Design review of an antibody Fv against a DUF2249 domain-containing protein from Pseudomonadota

Target sequence: MPSHELDLRHLEAPEPMVRALDAANRLAPGGAVAIVAPRLPRPLLMELAHMGFDAEPEEAQADGSVRVVIRRPDDAETAA

Starting Fv: VH: EVQLVESGGGLIQPGGSLRLSCAASGFEFEDFFMSWVRQAPGKGLEWVSVIYDDGNTHYADSVKGRFTISRDNSKNTLYLQMSSLRAEDTAVYYCARHLGLSLDYWGQGTMVTVSS VL: DIQMTQSPFTLSASVGDRVTITCRASQSISNRLNWYQQKPGKAPKLLIYAANRLYSGVPSRFSGSESGTDFTLTISSLQPEDFATYYCQQRYSVPWTFGQGTKVEIK

Here is the predicted structure of the unmutated complex.
């Protein structure tokens, strides 16, 4: 489990997207970060996929928020 | 294949109103942020407005209070309602789809000319 | 508003040349910088996002870099189809301002 979690639930669009992408971009190869978005962040998941990152949304919480674990693969894994 | 087709441009007098439409196809329209970007003849690009997937909106200061961006997800259509038009609003208006924070697909544009 | 200053405004080059275009932000914008290519009469096309990530289908001769508030687009060996106008755009905060453009012309 990642040691850091970004709570983005208090932010209006586009700030959850902006902050999540910034956090992902700072990851070292093989690194991970968790975010908590106010709702299932489909546009974020699509951009992360284009970047070659893994993003694993968890089931929605009672308040509708979604926790997503974002992983940057090792460089060797993306070369294939 | 992603396609964006703008329409509704034309010649209008200052103070007039015009509604632009952008028909989208080839993707799940409701999931995406959408923008209007304009380009005056012989000039550079200017971002105009964005509408997000949650319905929130932002505008450039030059158009705030005069332009309204909206979307109809059931019709896969983006709109720009323009009012109190000025000569400096003369431009080709592009509809563009967001890939996160980038504009990865653009329409071919529709020309708006504001002249006496 | 964040101002984006491109240089040069116009650049004359020959096929095969290495071309460098610079964009400077008026404040720190992290890596939130895109590059677009526009040919006459056509809509712009995304080349590079997040300062240095190549968009799908863009030739590898294009690259982007950053140093502080300075961002650079490089074309390693200019091709005939690369004669166009290039724009940077910051995506740090609304309004998402563009640079004024750099026209790359045939020498």
């Amino acid at each position: 489990m990642p040691s850091h979690e970004l709570d983005l639930r208090h932010l209006e669009a586009p700030e959850p997207m902006v902050r999540a992408l910034d956090a992902a971009n700072r990851l070292a190869p093989g690194g991970a970060v968790a975010i908590v978005a106010p709702r299932l962040p489909r546009p974020l998941l699509m951009e992360l996929a284009h970047m070659g990152f893994d993003a694993e949304p968890e089931e929605a919480q009672a308040d509708g928020s979604v926790r997503v674990v974002i992983r940057r693969p090792d460089d060797a894994e993306t070369a294939a | 294949e992603v396609q964006l087709v703008e329409s509704g441009g034309g010649l209008i007098q200052p103070g007039g109103s015009l509604r632009l439409s952008c028909a989208a196809s080839g993707f799940e329209f409701e999931d995406f942020f959408m923008s209007w970007v304009r380009q005056a003849p012989g000039k550079g690009l200017e971002w105009v407005s964005v509408i997000y997937d949650d319905g929130n909106t932002h505008y450039a200061d030059s158009v705030k209070g005069r332009f309204t961006i909206s979307r109809d997800n059931s019709k896969n259509t983006l709109y720009l309602q323009m009012s109190s038009l000025r000569a400096e609003d003369t431009a080709v208006y592009y509809c563009a789809r967001h890939l996160g924070l980038s504009l990865d697909y653009w329409g071919q544009g529709t020309m708006v000319t504001v002249s006496s | 508003d964040i101002q984006m200053t491109q240089s040069p405004f116009t650049l004359s080059a020959s096929v095969g040349d290495r071309v460098t275009i610079t964009c400077r932000a008026s404040q720190s914008i992290s890596n939130r910088l895109n590059w677009y290519q526009q040919k006459p009469g056509k809509a712009p096309k995304l080349l590079i996002y997040a300062a240095n990530r190549l968009y799908s289908g863009v030739p590898s001769r294009f690259s982007g870099s950053e140093s502080g508030t300075d961002f650079t687009l490089t074309i390693s060996s200019l091709q005939p189809e690369d004669f166009a106008t290039y724009y940077c755009q910051q995506r740090y905060s609304v309004p998402w301002t563009f640079g004024q453009g750099t026209k790359v012309e045939i020498k």

The site combined helical surface around Met17 to Asn25 and Arg42 to Met51 with the loop residues Ala13, Pro14 and Arg39. In the starting design, CDR-H3 lay between the helical stretches, with VL Ser30 beside Asp22 and CDR-H2 against the loops. Binder residues carry a VH or VL label and are numbered sequentially along each chain; unlabelled residues belong to the target.

All structures and binding outcomes were computed, and none was measured in the lab. Each variant was built on, and compared with, the best design so far, called the template.

The first variant had tyrosine in place of VH Asp31, histidine in place of VH Phe32 and phenylalanine in place of VL Asn31. Predicted binding moved upward. The CDR-H1 positions kept their respective partners, Arg42 and Met46. In CDR-L1, asparagine had only grazed Asn25, whereas the ring lay against Asp22 and Asn25. VH Phe33 and VH Asp53 also gained packing on Pro43, and VH Asp54 on Arg39. Broader coverage may have helped, though no mutation could be credited alone. This became the template.

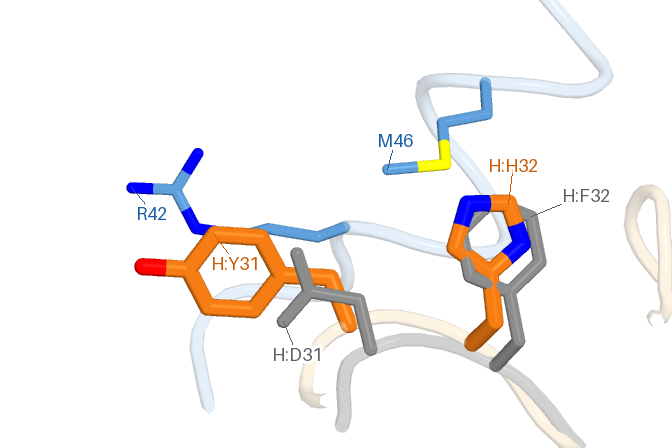
Tyrosine in place of VH Asp31 and histidine in place of VH Phe32, with old side chains gray, new ones orange and the target's Arg42 and Met46 blue. These views use one predicted model apiece and draw its polar contacts as dashes; a bond that most other predictions lack is treated as absent in the text.

Asparagine in place of VH Asp53 underperformed the template by a wide margin in the prediction. The CDR-H2 aspartate had rested against Pro43, and the variant could not be placed reliably on the target. Since the two side chains are similar in size, the negative charge near Arg39 may have mattered.

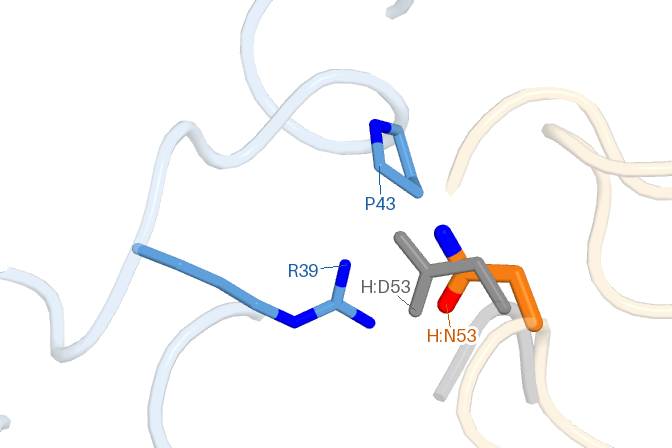
Asparagine in place of VH Asp53, with Arg39 and Pro43.

Glycine in place of VL Arg91 gave a binder predicted to be about on par with the template. This CDR-L3 position lost its salt bridge to Glu47, and packing on Arg39, Met46 and Asp22 thinned elsewhere. The bridge appeared dispensable, but the mutation was not adopted from this variant.

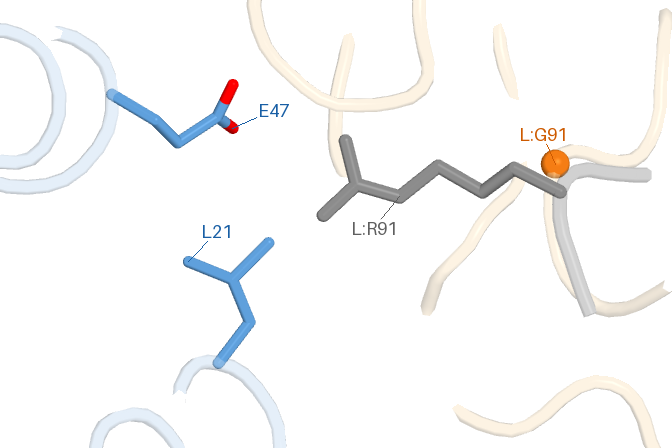
Glycine in place of VL Arg91, with Leu21 and Glu47.

The variant with serine in place of VL Arg53 was expected to bind much more weakly. The CDR-L2 arginine had leaned on Met51, while serine made no lasting contact, probably for lack of reach. VH Leu99 also left Met46, and a new hydrogen bond from the VH Gly100 backbone to Glu47 did not compensate.

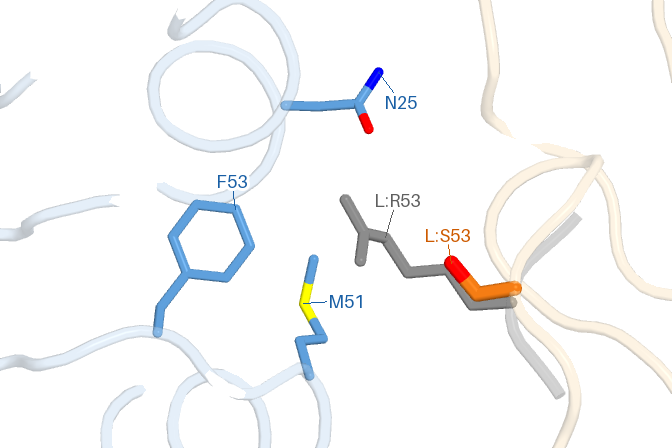
Serine in place of VL Arg53, with Asn25, Met51 and Phe53.

With glutamate in place of VH Asp54, isoleucine in place of VH Leu101 and asparagine in place of VL Tyr49, modelled binding fell sharply. Glutamate kept the Arg39 salt bridge and traded packing there for a hydrogen bond to the Ala13 backbone. Isoleucine preserved the CDR-H3 contacts with Met17, Val18 and Glu47. The framework tyrosine had covered Glu47, which asparagine only brushed. Either the missing ring or the altered side-chain shapes could have been responsible.

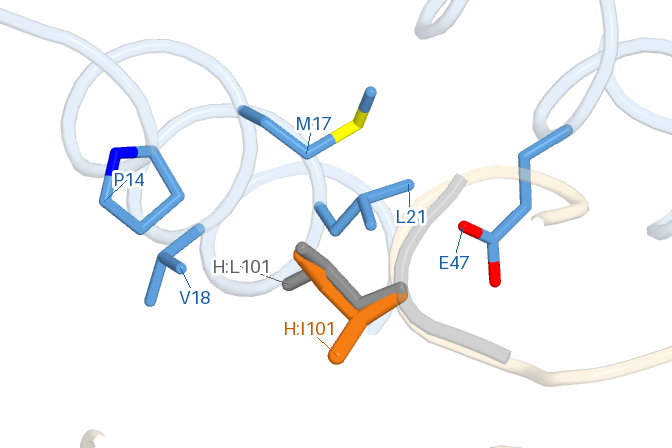
Isoleucine in place of VH Leu101, with Pro14, Met17, Val18, Leu21 and Glu47.

Lysine in place of VL Tyr55 ranked below the template in predicted binding. The CDR-L2 tyrosine had skimmed His50, and lysine found no steady partner. Hydrogen bonds appeared from VH Gly100 to Glu47 and from VL Ser30 to Arg26, while the VL Arg91 salt bridge disappeared. With so little direct contact, the ring may have served to support its neighbours.

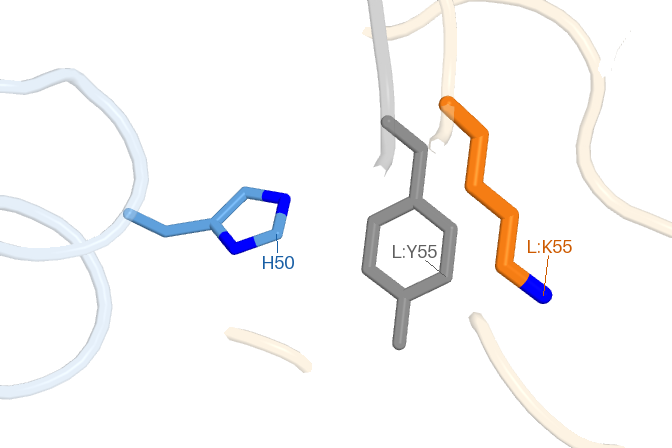
Lysine in place of VL Tyr55, with His50.

Aspartate in place of VH Leu99, valine in place of VH Leu101 and phenylalanine in place of VL Tyr55 made a far poorer predicted binder. No trustworthy pose emerged. The leucines had covered Met46, Glu47 and His50 on one side and Met17 and Val18 on the other. Altering both and bringing a negative charge near Glu47 plausibly disrupted this core, while the effect of removing the tyrosine hydroxyl remained unknown.

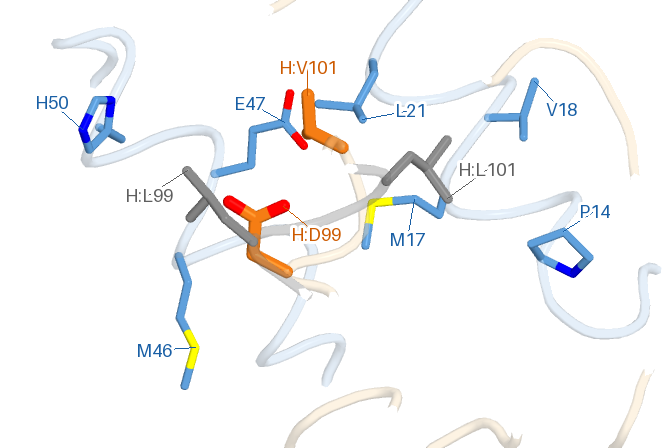
Valine in place of VH Leu101 and aspartate in place of VH Leu99, laid onto the template's pose near Met17, Val18, Met46, Glu47 and His50.

The variant with tyrosine in place of both VH Phe33 and VH Gly100, plus serine in place of VL Phe31, was expected to bind far more weakly. VH Tyr33 added Pro14 to its contacts with Met17 and Pro43. VH Tyr100 pressed on Met17, Val18, Leu21 and Glu47, where glycine had made little contact. However, serine gave up Asp22 and Asn25, VH Leu101 lost Met17, and VH Asp53 lost Pro43. The added bulk may have gained its contacts by displacing more useful ones.

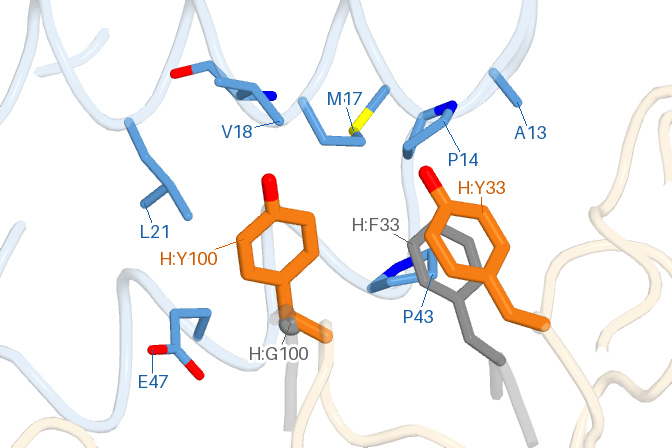
Tyrosine in place of VH Gly100 and VH Phe33, with Pro14, Met17, Val18, Leu21, Pro43 and Glu47.

With phenylalanine in place of VH Tyr31, isoleucine in place of VH Leu101 and tyrosine in place of VL Arg32, computed binding moved downward. Phenylalanine stayed on Arg42. VL Tyr32 exchanged the Asp22 salt bridge for packing on Val18 and hydrogen bonds to the Val18 and Asp22 backbones. Isoleucine retained only glancing contacts, which suggested a loosened core, and VL Arg91 lost its bridge to Glu47.

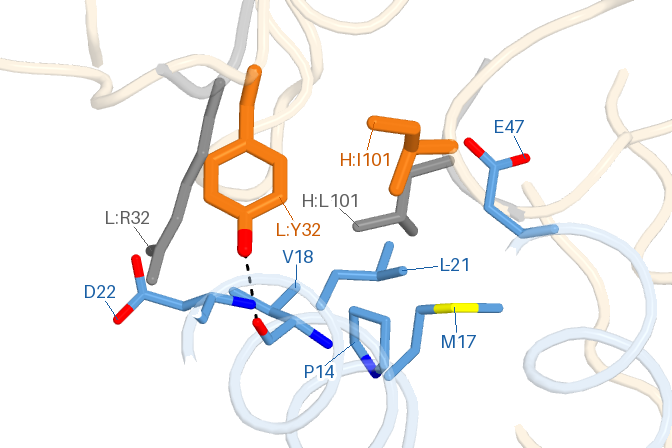
Isoleucine in place of VH Leu101 and tyrosine in place of VL Arg32, with Met17, Val18, Leu21, Asp22 and Glu47.

Leucine in place of VL Phe31 underperformed the template in the model. The ring had spanned Asp22 and Asn25, whereas leucine scarcely reached Asn25. New hydrogen bonds from VL Ser30 to Asp22 and Arg26 did not make up the difference. This patch seemed to favor a broad, flat side chain over one that was merely hydrophobic.

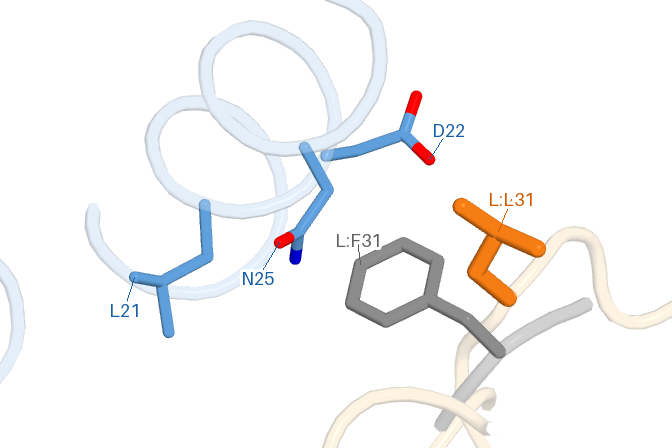
Leucine in place of VL Phe31, with Leu21, Asp22 and Asn25.

Methionine in place of VH Asp53 gave a much poorer predicted binder. As with asparagine, the complex was too uncertain to assign contacts. Neither a polar nor a hydrophobic neutral residue could stand in for the aspartate beside Pro43, which strengthened the case for its charge.

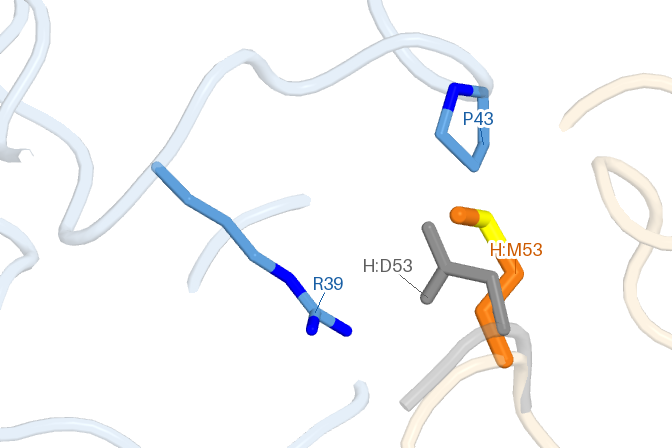
Methionine in place of VH Asp53, with Arg39 and Pro43.

The variant with tryptophan in place of VH His32, valine in place of VH Leu101 and lysine in place of VL Arg91 was expected to show far weaker binding. The original residues had engaged Met46, Met17, Val18 and Glu47, but the variant had no dependable pose. Crowding at Met46 or underfilling beside Met17 was possible, though neither could be confirmed.

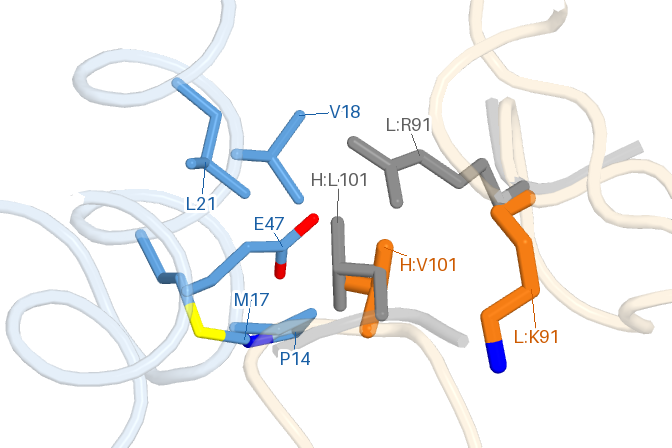
Valine in place of VH Leu101 and lysine in place of VL Arg91, with Met17, Val18, Leu21 and Glu47.

With isoleucine in place of VH Leu101 as the only mutation, predicted binding dropped steeply. Leucine had nestled against Met17 and Val18, its backbone hydrogen bonded to Glu47. Isoleucine only grazed Val18 and Glu47, and the backbone bond passed to VH Gly100. Because isoleucine has the same volume but branches closer to the backbone, shape was the likely cause. It may also have burdened the earlier isoleucine variants, even where contacts survived.

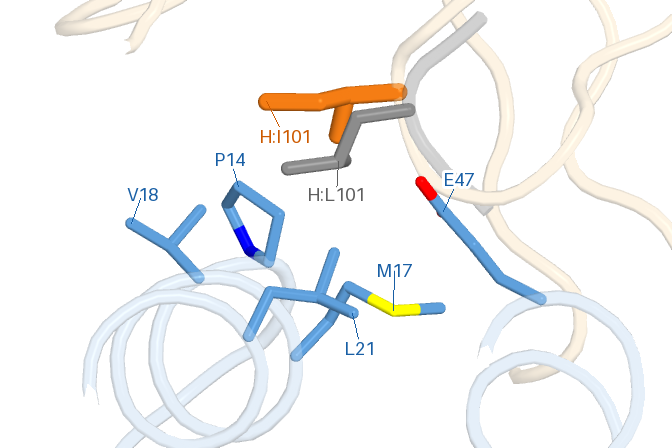
Isoleucine in place of VH Leu101, with Pro14, Met17, Val18, Leu21 and Glu47.

Tyrosine in place of VH Leu99 fell far short of the template in the prediction. It kept the packing on Glu47 and His50 and added hydrogen bonds to His50 and the Met46 backbone. Packing was lost on Met46 and between VH Asp54 and Arg39, but those losses had been tolerated with VL Gly91, so the contacts did not explain the size of the drop.

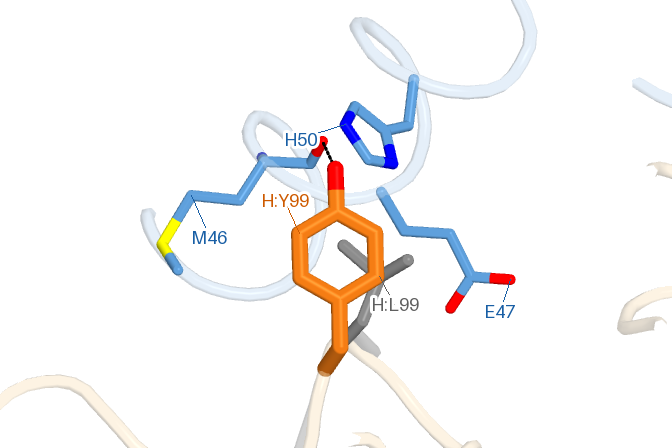
Tyrosine in place of VH Leu99, with Met46, Glu47 and His50.

Phenylalanine in place of VL Arg32 made a better predicted binder. The CDR-L1 arginine had formed a salt bridge with Asp22, whereas the ring lay across Val18, Leu21 and Asp22. VL Tyr92 also reached Val18 and VL Ser30 bonded to Asp22, although VH Asn56 lost its bond to Ala13. Burying the helix's hydrophobic face was apparently worth more than the charge pair. This variant became the template.

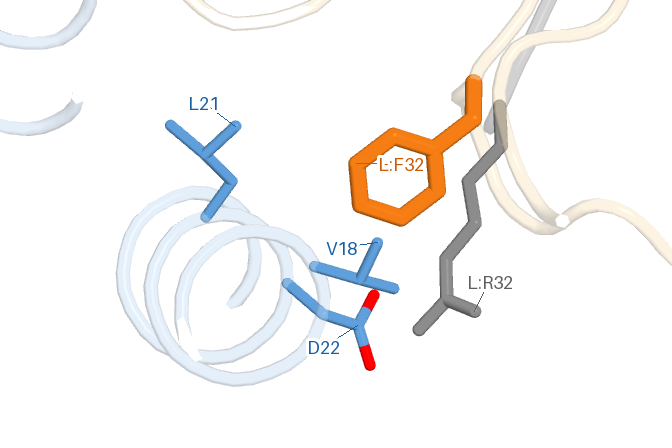
Phenylalanine in place of VL Arg32, with Val18, Leu21 and Asp22.

The variant with tyrosine in place of VH Phe33, serine in place of VH Asn56 and asparagine in place of VL Arg53 was expected to bind about as well as the new template. Tyrosine kept Met17 and Pro43, and serine brushed Ala13 from a previously idle position. Asparagine lost the packing and backbone hydrogen bond at Met51, retaining a faint touch. Arginine therefore did not seem essential in this setting, despite the earlier serine result. The template was retained.

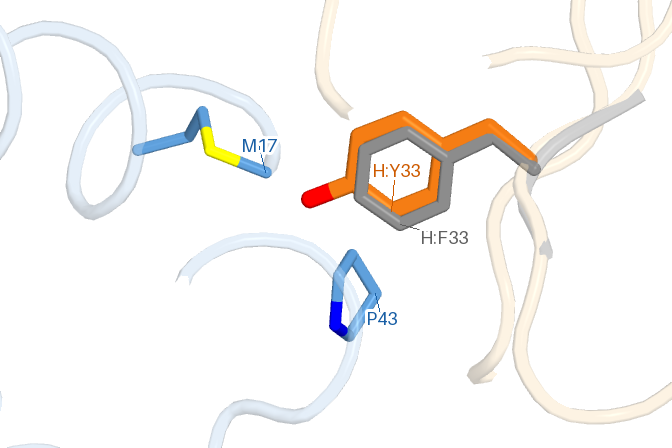
Tyrosine in place of VH Phe33, with Met17 and Pro43.

With glutamine in place of VH Asp54, tyrosine in place of VH Ser102 and isoleucine in place of VL Phe31, modelled binding declined. Glutamine stayed against Arg39 without the salt bridge, and tyrosine firmed up a marginal CDR-H3 contact with Glu47. VL Phe31 had by now covered Leu21, Asp22, Asn25 and Met51, of which isoleucine kept only Asn25. That echoed the leucine result, though the lost charge could also have contributed.

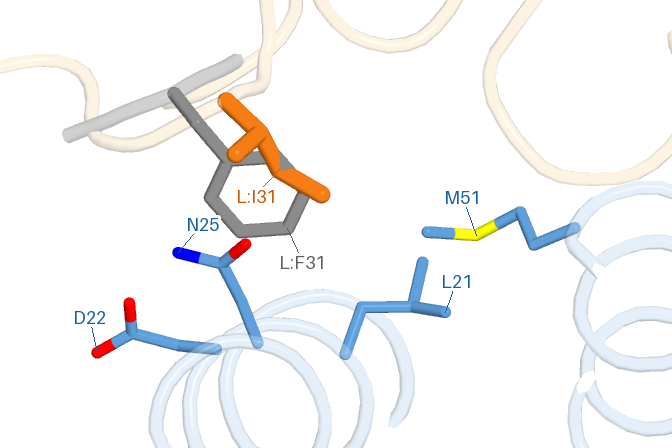
Isoleucine in place of VL Phe31, with Leu21, Asp22, Asn25 and Met51.

Leucine in place of both VH Glu28 and VL Ser30, with glycine in place of VL Arg91, outperformed the template in the prediction. VL Leu30 replaced a hydrogen bond to Asp22 with packing, glycine again removed the Glu47 salt bridge, and VH position 28 in CDR-H1 had no steady contact before or after. VH Leu99 lost Met46, VH Leu101 its bond to Glu47, and VL Phe32 its contact with Asp22. The contacts did not readily explain the gain, and glycine alone had been neutral on an earlier template. All three mutations were kept.

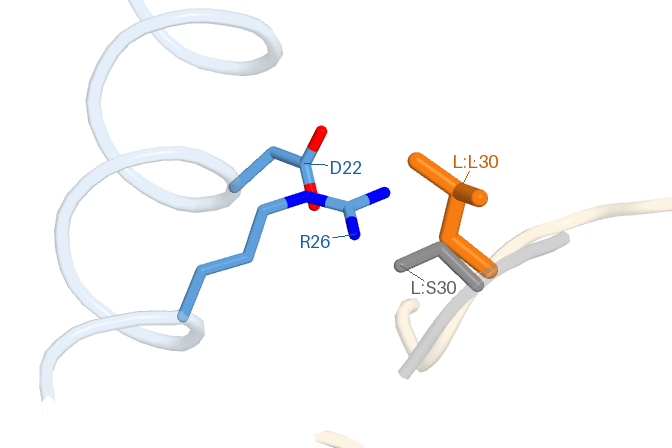
Leucine in place of VL Ser30, with Asp22 and Arg26.

That last variant was the best design overall, with far stronger predicted binding than the start and a confidently modelled interface. It carried VH Leu28, VH Tyr31, VH His32, VL Leu30, VL Phe31, VL Phe32 and VL Gly91.

Final Fv: VH: EVQLVESGGGLIQPGGSLRLSCAASGFLFEYHFMSWVRQAPGKGLEWVSVIYDDGNTHYADSVKGRFTISRDNSKNTLYLQMSSLRAEDTAVYYCARHLGLSLDYWGQGTMVTVSS VL: DIQMTQSPFTLSASVGDRVTITCRASQSILFFLNWYQQKPGKAPKLLIYAANRLYSGVPSRFSGSESGTDFTLTISSLQPEDFATYYCQQGYSVPWTFGQGTKVEIK

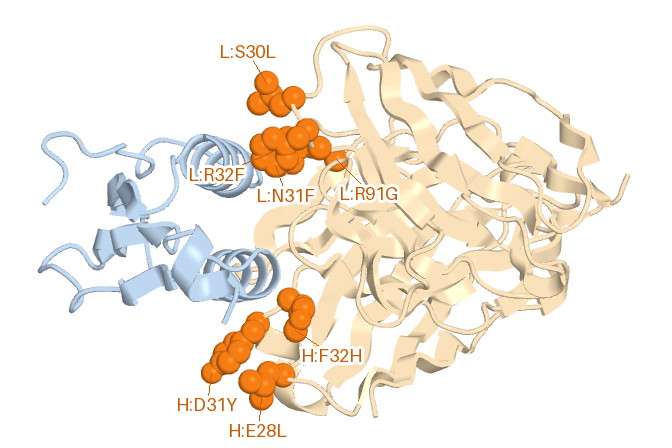
The final complex, with the target pale blue, the binder pale orange and side chains that differ from the start as orange spheres.

The predictions favored a CDR-H3 core of VH Leu99 against Glu47 and His50 and VH Leu101 against Met17 and Val18, with glycine retained between them. They favored phenylalanine at VL 31 and VL 32 over the helix from Val18 to Asn25, and aspartate at VH 53, which in the final model lay on Pro43 and formed a salt bridge with Arg39. Rings surrounded this core: VH Tyr31 and VH His32 at Arg42 and Met46, VH Phe33 at Met17 and Pro43, VH Tyr52 and VL Trp96 at Pro14, and VL Tyr92 at Val18. VL Tyr49, VL Arg53 and VL Tyr55 remained the safer choices near His50 and Met51.

The predictions disfavored beta-branched residues at VH 101, tyrosine at VH 99, neutral replacements at VH 53, aliphatic residues at VL 31, serine at VL 53 and lysine at VL 55. The VL salt bridges to Asp22 and Glu47 were expendable, and extra hydrogen bonds were a poorer guide to predicted binding than well-fitted hydrophobic side chains.